User: What surface does this minibinder cover on its target, an AB hydrolase-1 domain-containing protein?

Target: MPEHVTIESGGVTLPGDLTVPAPANGLVIFAHGSDSSRHSPRNQYVAHVLNDAGLATLLFDLLSPEEAADRRNVFDIPLLADRLAAAHRWMADRHGDLPIGYFGASTGGAAALWTAGSGTDEVRAVVSRGGRVDLAGERLPHVTAPTLLIVGELDADVLEFNRQARRRMQCATDLQVVAGATHLFSEPGTLEQVAVLARDWFTARLASEDL

Starting binder: MMTKLETLYLAERIYAQPPGSPEYERDLRRLRAIVRRSPEAAAFVRRMFVDEGFEAEFARRVFA

Here is the predicted structure of the unmutated complex.
Amino acid sequence: MPEHVTIESGGVTLPGDLTVPAPANGLVIFAHGSDSSRHSPRNQYVAHVLNDAGLATLLFDLLSPEEAADRRNVFDIPLLADRLAAAHRWMADRHGDLPIGYFGASTGGAAALWTAGSGTDEVRAVVSRGGRVDLAGERLPHVTAPTLLIVGELDADVLEFNRQARRRMQCATDLQVVAGATHLFSEPGTLEQVAVLARDWFTARLASEDL
Amino acid sequence: MMTKLETLYLAERIYAQPPGSPEYERDLRRLRAIVRRSPEAAAFVRRMFVDEGFEAEFARRVFA
């Protein structure tokens, strides 16, 4: 059962759902996409798979309801990234012994990479699902966290964007193409593959050294 | 001549503007011209509007 939490950032209160399995070996913060929230069924599915693997998860709203209604904020990657960074520090304050990774969907993938490329917080791993990673732009060469890019086979333009982004990145990067999947991974079996790929990436990289 | 990605960036920029401003209407006319001229760009932008959850009213104005 998730714990309902609130994260304050820049005078705005952002609701979140925190799940900490017993025991927990790492924590994944989710950055949702442009028409989504902490209630994303796709993100909730992936989070559940991560929880079963001993990873804590935080799903939170990147924008308040007022901000989300204002179109100016929807593609403001630096703003979204500031919100993700606030959530990161909030979690680090409460669970400072857990390594932290990011799971980002679509524009949330851009926010995750923008934040990971800031150099201000210790991010251990990033996973992007159908990510608009092109929007992370100038931050891509500065990302140090190992990054998994997951894209649907039938999402050909986004796949090319991810290939181009990968060429700009200096960190360990893998690109996984899910057969038969479109941008939203709504086809039978495709979201399950995303969840397994994310689980394996995070469990390998969020394990504390010398447990 | 604009790429599909550049066309999408234009659409995203317009979407972030207040509807009805002179800048919005000018840029919207430019986007309409591009998508009318390029079936490939139109198909791509239409898919991304659905996938990224653009408001239906905006999509109708782009493809009117």
């Amino acid at each position: 059962m998730p714990e309902h939490v609130t994260i304050e950032s820049g005078g705005v209160t952002l609701p979140g759902d925190l799940t900490v399995p017993a025991p927990a070996n790492g924590l994944v913060i989710f950055a949702h996409g442009s028409d989504s929230s902490r209630h994303s069924p796709r993100n909730q599915y992936v989070a559940h798979v991560l929880n079963d693997a001993g990873l804590a998860t935080l799903l939170f709203d990147l924008l308040s309801p007022e901000e989300a209604a204002d179109r100016r904020n929807v593609f403001d990657i630096p703003l979204l990234a500031d919100r993700l960074a606030a959530a990161h520090r909030w979690m680090a304050d409460r669970h400072g012994d857990l390594p932290i990774g990011y799971f980002g969907a679509s524009t949330g993938g851009a926010a995750a990479l923008w934040t990971a490329g800031s150099g201000t917080d210790e991010v251990r791993a990033v996973v992007s699902r159908g990510g608009r990673v092109d929007l992370a732009g100038e931050r891509l060469p500065h990302v140090t966290a190992p990054t998994l890019l997951i894209v649907g086979e039938l999402d050909a333009d986004v796949l090319e964007f991810n290939r181009q982004a990968r060429r700009r990145m200096q960190c360990a990067t893998d690109l996984q193409v899910v057969a038969g999947a479109t941008h939203l991974f709504s086809e039978p079996g495709t979201l399950e593959q995303v969840a397994v790929l994310a689980r394996d990436w995070f469990t390998a990289r969020l394990a504390s050294e010398d447990l | 001549m604009m790429t599909k990605l550049e066309t999408l960036y234009l659409a995203e920029r317009i979407y972030a503007q207040p509807p009805g401003s002179p800048e919005y209407e000018r840029d919207l006319r430019r986007l309409r011209a591009i998508v009318r001229r390029s079936p490939e760009a139109a198909a791509f932008v239409r898919r991304m509007f659905v996938d990224e959850g653009f408001e239906a009213e905006f999509a109708r104005r782009v493809f009117a």

Expert: It covers a patch of helices and loops. The target offers hydrophobic Phe75, Leu135, Val158 and Phe161, basic Arg71 and Arg132, acidic Asp134, Asp155 and Asp157, and polar Ser34 and His183. The binder meets them mainly with helices 1 and 3 and the loop after helix 3. All structures and binding effects here are computed, not measured in a laboratory.

User: With that binder as the baseline, what does changing its glutamate 52 to aspartate do?

Expert: Predicted affinity decreases. Glu52, on helix 3, hydrogen-bonds to the target's Ser34, Ser106 and His183, while the variant has no reliable placement. Aspartate keeps the charge but is a carbon shorter, so it may lack the reach.

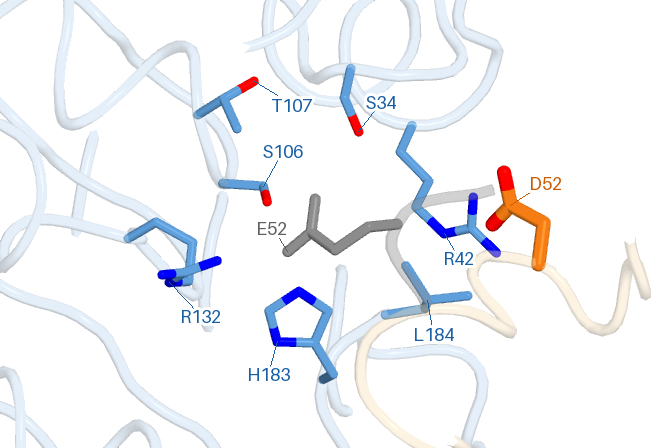
Glutamate 52 to aspartate, overlaid on the baseline pose near target Ser34, Ser106 and His183, with the old side chain gray, the new orange and target residues blue. The close-ups each come from a single predicted structure, whose polar contacts are dashed; the text goes by what most predictions agree on, which may be fewer bonds.

User: What about lysine 4 to valine with phenylalanine 44 to methionine?

Expert: This variant is less likely to bind, by the model. Lys4 on helix 1 forms a salt bridge with target Asp157, and Phe44 on helix 3 lies against target Asp157 and Phe161. The pose becomes uncertain, and losing either the charge or the ring could be responsible.

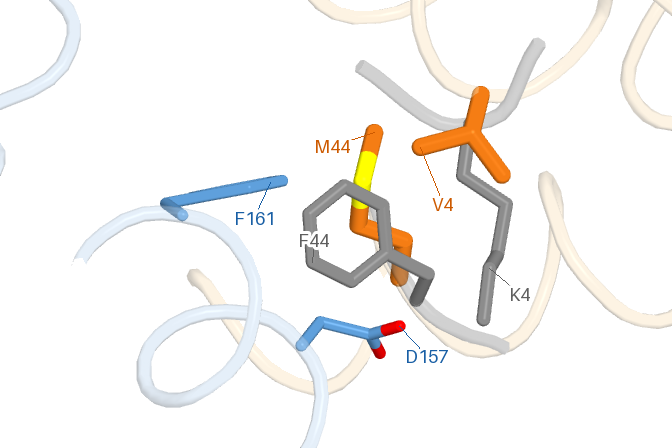
Lysine 4 to valine and phenylalanine 44 to methionine, overlaid on the baseline pose beside target Asp157 and Phe161.

User: And glutamate 12 to serine?

Expert: The edit lowers predicted affinity. From helix 1, Glu12 rests on target Phe75 and pairs with target Arg132. Short, neutral serine probably does neither, and no dependable pose emerges.

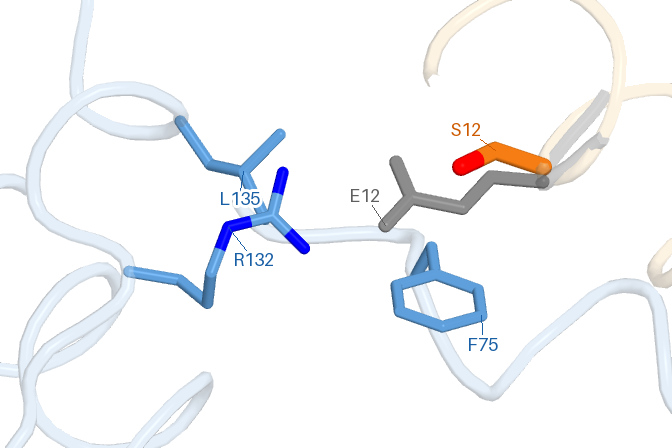
Glutamate 12 to serine, overlaid on the baseline pose near target Phe75 and Arg132.

User: How about methionine 48 to glutamine with aspartate 51 to glutamine?

Expert: Predicted affinity increases, and this becomes the baseline. On helix 3, Gln48 trades methionine's packing on target Val158 for a hydrogen bond to target Asp157. Gln51 still lies against target His183, without aspartate's negative charge beside target Asp155. Binder Leu8 also gains contact with target Phe161, while Glu52 loses its bond to target Ser106. Neutral amides plausibly suit this acidic stretch, though neither edit can be credited alone.

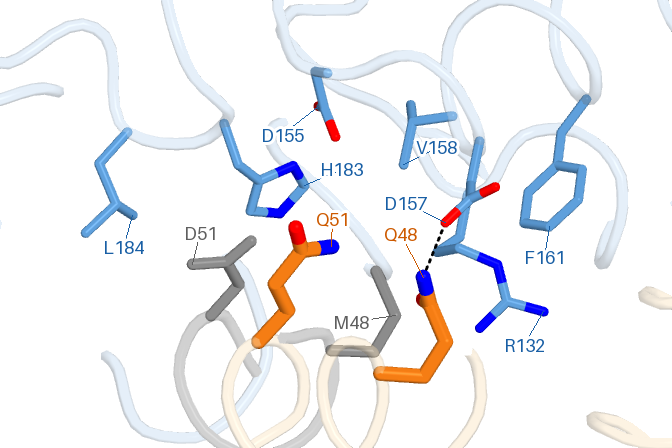
Methionine 48 to glutamine and aspartate 51 to glutamine, with target Asp155, Asp157, Val158 and His183.

User: What happens with tyrosine 9 to arginine and tyrosine 15 to histidine?

Expert: Binding becomes much less likely, by the model, which cannot settle on a pose. Both sit on helix 1. Tyr9 hydrogen-bonds to target Asp134 and covers Leu135; Tyr15 lies against target Arg71 and Phe75, with a backbone hydrogen bond to that arginine. Either large ring may be hard to replace.

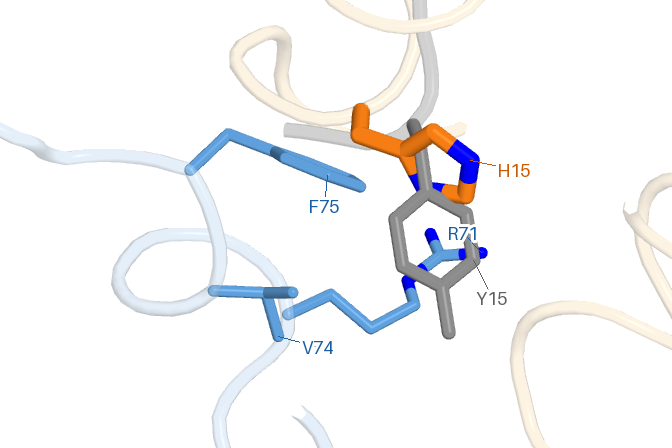
Tyrosine 15 to histidine, overlaid on the baseline pose near target Arg71 and Phe75.

User: And glutamate 52 to methionine?

Expert: Predicted affinity rises sharply, making this the baseline. Glu52 has been hydrogen-bonding to target Ser34, touching Phe75 and forming a salt bridge with Arg132. Met52 bonds to that serine through its backbone and packs against the other two. This spot seems to prefer a long, neutral chain, perhaps because burying a charge costs more than the salt bridge repays.

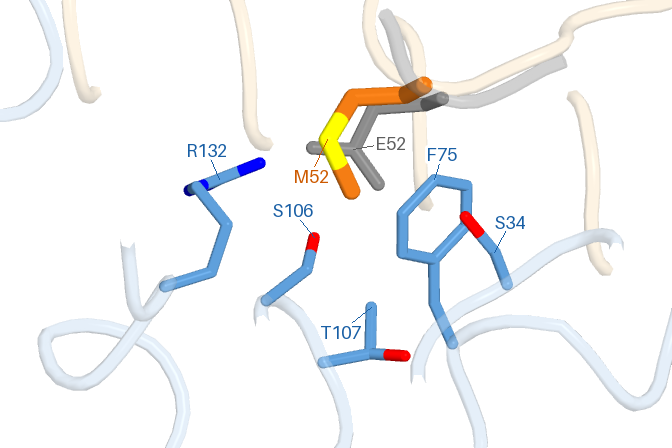
Glutamate 52 to methionine among target Ser34, Phe75 and Arg132.

User: What does aspartate 27 to leucine do?

Expert: It reduces predicted affinity. Neither side chain on helix 2 keeps contact with the target, yet Met52 loses its backbone bond to target Ser34. The effect is presumably indirect.

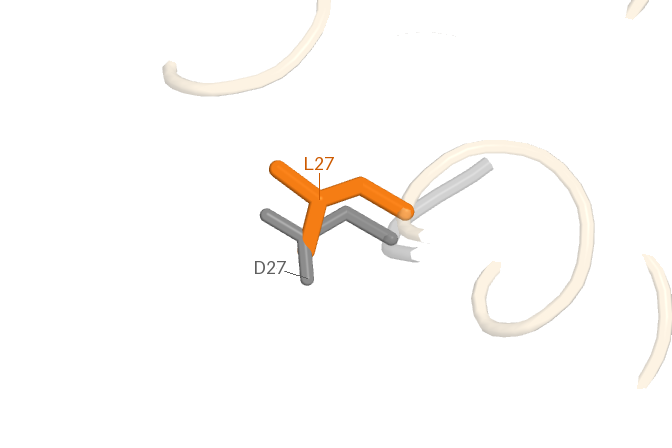
Aspartate 27 to leucine, with no target residue near enough to show.

User: What about proline 19 to valine, phenylalanine 54 to histidine and glutamate 55 to leucine?

Expert: Predicted affinity falls steeply, with no trustworthy pose. All are loop positions. Pro19 only grazes target Arg71, but Phe54 packs against target Phe75, and Glu55 forms a salt bridge with Arg71. A more polar ring and a lost charge are plausible causes, though their effects cannot be separated.

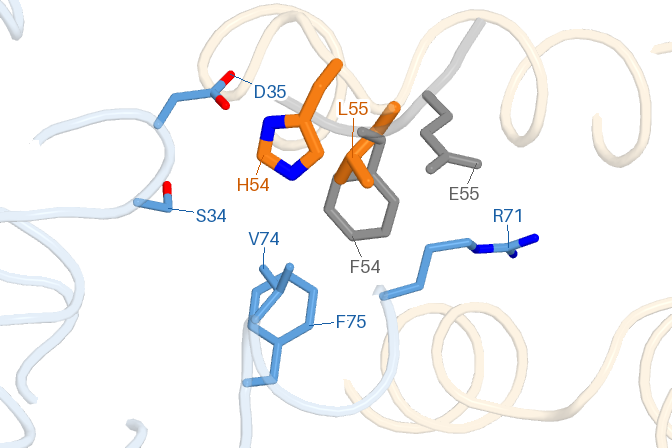
Phenylalanine 54 to histidine and glutamate 55 to leucine, near target Arg71 and Phe75.

User: And glutamine 17 to glutamate with phenylalanine 58 to histidine?

Expert: By the model, this variant is far less likely to bind. Gln17, in a loop, brushes target Arg72, and Phe58, on helix 4, brushes target Arg71; neither replacement holds a contact. Binder Tyr15 also leaves target Phe75, and Met52 loses its hold on target Ser34 and Arg132. The edits may disturb how the binder presents those residues.

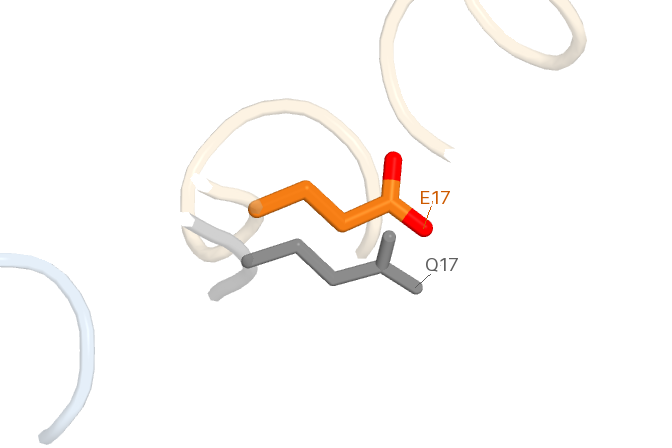
Glutamine 17 to glutamate, with no target residue within drawing range.

User: How does alanine 33 to aspartate fare?

Expert: Predicted affinity is about unchanged, so the baseline stays. This helix 2 position has no lasting target contact before or after, which may be why it tolerates a charge.

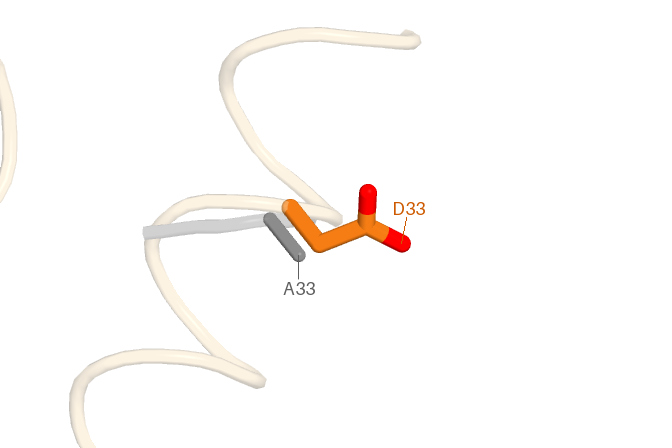
Alanine 33 to aspartate, with no target residue close enough to appear.

User: And leucine 5 to glutamate?

Expert: There is a large decrease in predicted affinity, and the placement becomes unreliable. Leu5 on helix 1 nestles against target Asp134 and Phe161. Glutamate would put a negative charge beside both an acid and a hydrophobic ring, probably a poor match for each.

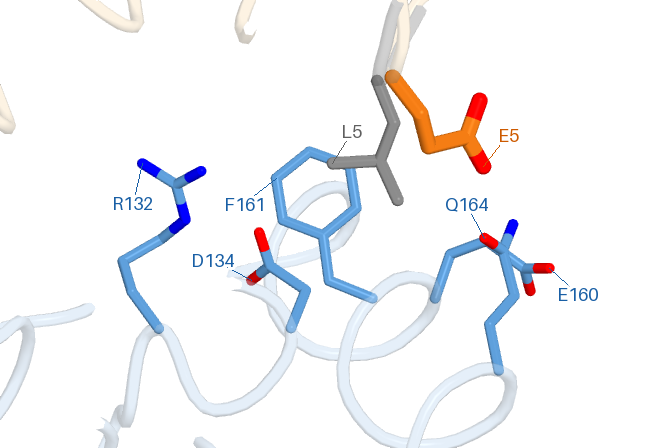
Leucine 5 to glutamate, overlaid on the baseline pose near target Asp134 and Phe161.

User: What about leucine 8 to methionine, arginine 47 to tyrosine and glutamine 51 to methionine?

Expert: Together they make binding much less likely, by the model, and leave the pose unresolved. Leu8 on helix 1 packs against target Arg132 and Phe161. On helix 3, Arg47 pairs with target Asp157, and Gln51, against target His183, now hydrogen-bonds to Asp155. Removing polar partners from those aspartates may contribute.

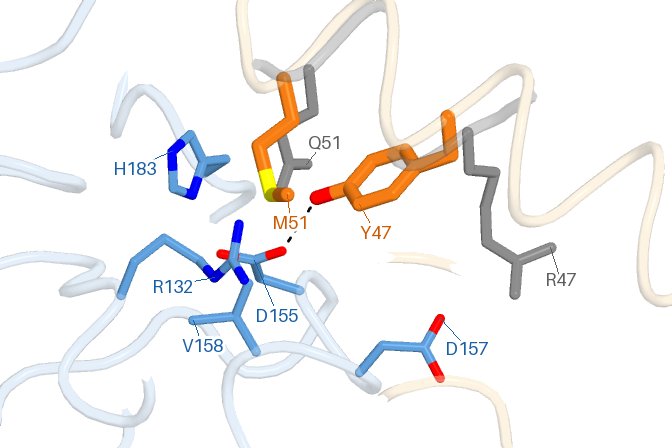
Arginine 47 to tyrosine and glutamine 51 to methionine, near target Asp155, Asp157 and His183.

User: And leucine 5 to methionine, methionine 52 to alanine and glutamate 55 to lysine?

Expert: Predicted affinity drops greatly, and no clear pose remains. Methionine reshapes the side chain against target Asp134 and Phe161, alanine is probably too small to span target Phe75 and Arg132, and lysine puts a like charge by target Arg71. Any of these could matter.

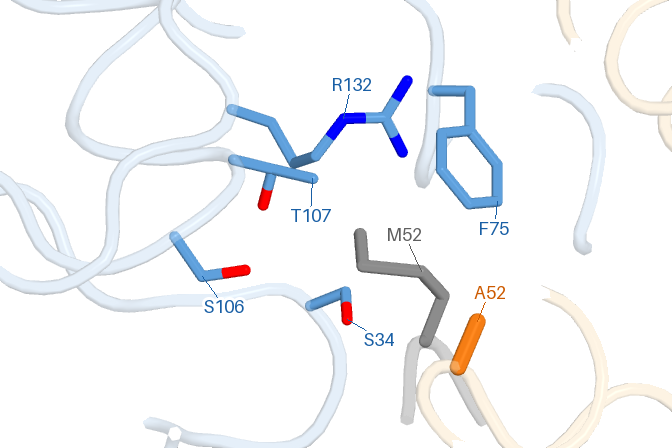
Methionine 52 to alanine, with target Ser34, Phe75 and Arg132.

User: What about threonine 7 to isoleucine, glutamine 17 to leucine and phenylalanine 49 to leucine?

Expert: The variant is more likely to bind, by the model, and becomes the baseline. Positions 7 and 49, on helices 1 and 3, have no stable target contact either way, and Leu17 gives up glutamine's faint touch on target Arg72. The contacts do not explain the gain.

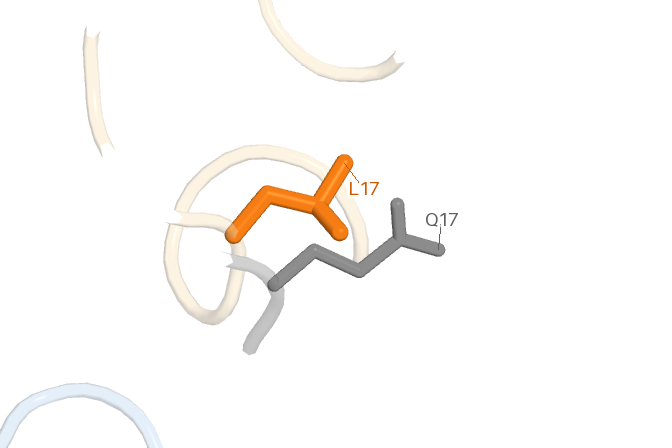
Glutamine 17 to leucine, with no target residue near enough to draw.

User: And phenylalanine 44 to arginine with glutamate 57 to tyrosine?

Expert: Predicted affinity decreases sharply, with the binder's position left in doubt. Phe44 covers target Asp157 and Phe161, whereas Glu57 on helix 4 hardly reaches target Arg71. Both variants replacing Phe44 fare worse, suggesting that its ring matters, though neither isolates it.

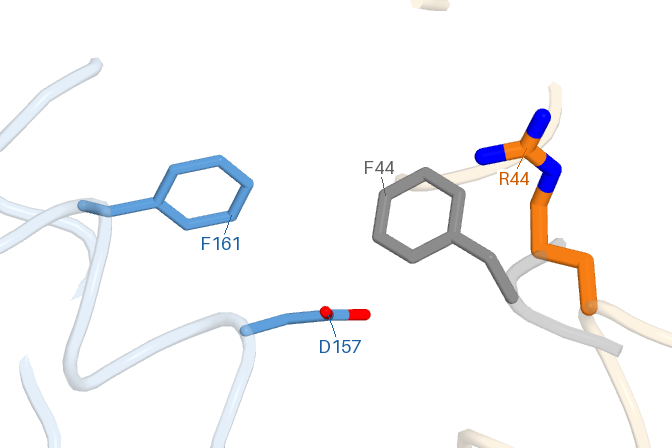
Phenylalanine 44 to arginine beside target Asp157 and Phe161.

User: How about glutamate 12 to aspartate, alanine 16 to serine and arginine 47 to alanine?

Expert: The model finds binding far less likely and gives no firm pose. Ala16 on helix 1 only skims target Arg71 and Arg72. Aspartate may be too short for Glu12's contacts with target Phe75 and Arg132, and alanine cannot keep Arg47's salt bridge to target Asp157.

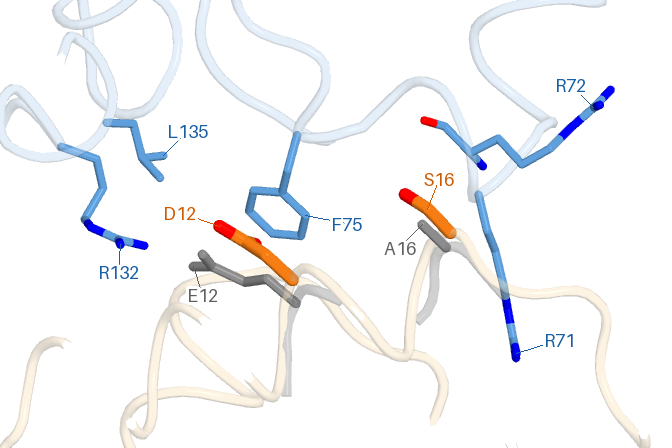
Glutamate 12 to aspartate and alanine 16 to serine, overlaid on the baseline pose near target Arg71, Arg72, Phe75 and Arg132.

User: And lysine 4 to arginine, leucine 5 to alanine and phenylalanine 54 to tyrosine?

Expert: Predicted affinity is much lower, without a convincing pose. Arginine keeps the charge facing target Asp157, but alanine shrinks the side chain against target Asp134 and Phe161, and tyrosine adds a hydroxyl near target Phe75. Lost leucine packing is a plausible cause, but is not isolated.

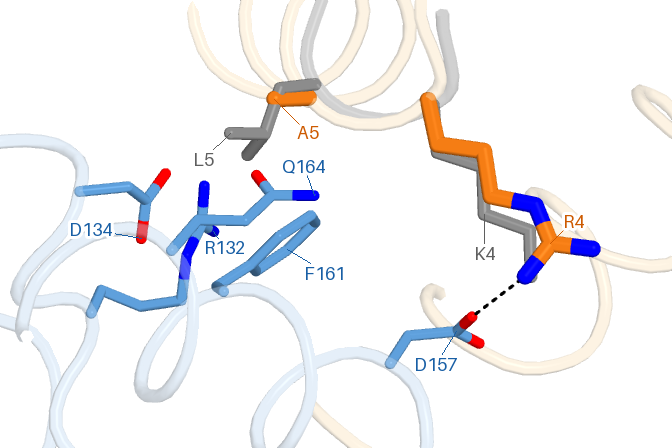
Lysine 4 to arginine and leucine 5 to alanine, near target Asp134, Asp157 and Phe161.

User: Which design is best overall, and what does this target want?

Expert: The best carries Ile7, Leu17, Gln48, Leu49, Gln51 and Met52. Its predicted affinity is far above the start's, and its interface is confidently modelled.

Final binder: MMTKLEILYLAERIYALPPGSPEYERDLRRLRAIVRRSPEAAAFVRRQLVQMGFEAEFARRVFA

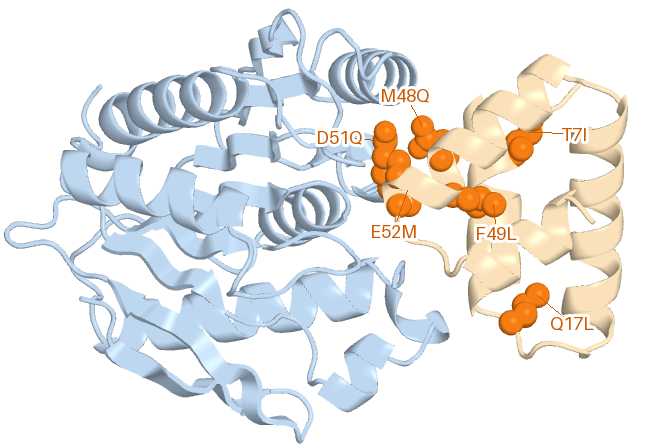
The final complex, with the target pale blue, the binder pale orange and side chains differing from the start as orange spheres.

The predictions favor hydrophobic binder residues around the target's exposed rings: Leu5, Leu8 and Phe44 at Phe161, and Met52 and Phe54 at Phe75. The clearest single gain comes from long, neutral methionine at 52, which finally also touches target Arg132 and His183. Binder Tyr9 covers target Asp134 and Leu135, and Tyr15 rests on target Arg71.

They also favor matched charges, with binder Lys4 and Arg47 at target Asp157, Glu12 at target Arg132, and Glu55 at target Arg71. Binder Gln48 and Gln51 supply neutral hydrogen-bonding partners for target Asp157 and Asp155, respectively.

They disfavor an acid at binder position 5 or 52 and a short serine at 12. Less certainly, since those edits come in groups, they argue against like charges near target Asp155 or Arg71 and against replacing the binder's interface aromatics. Positions away from the interface also need care, since they can shift predicted affinity too.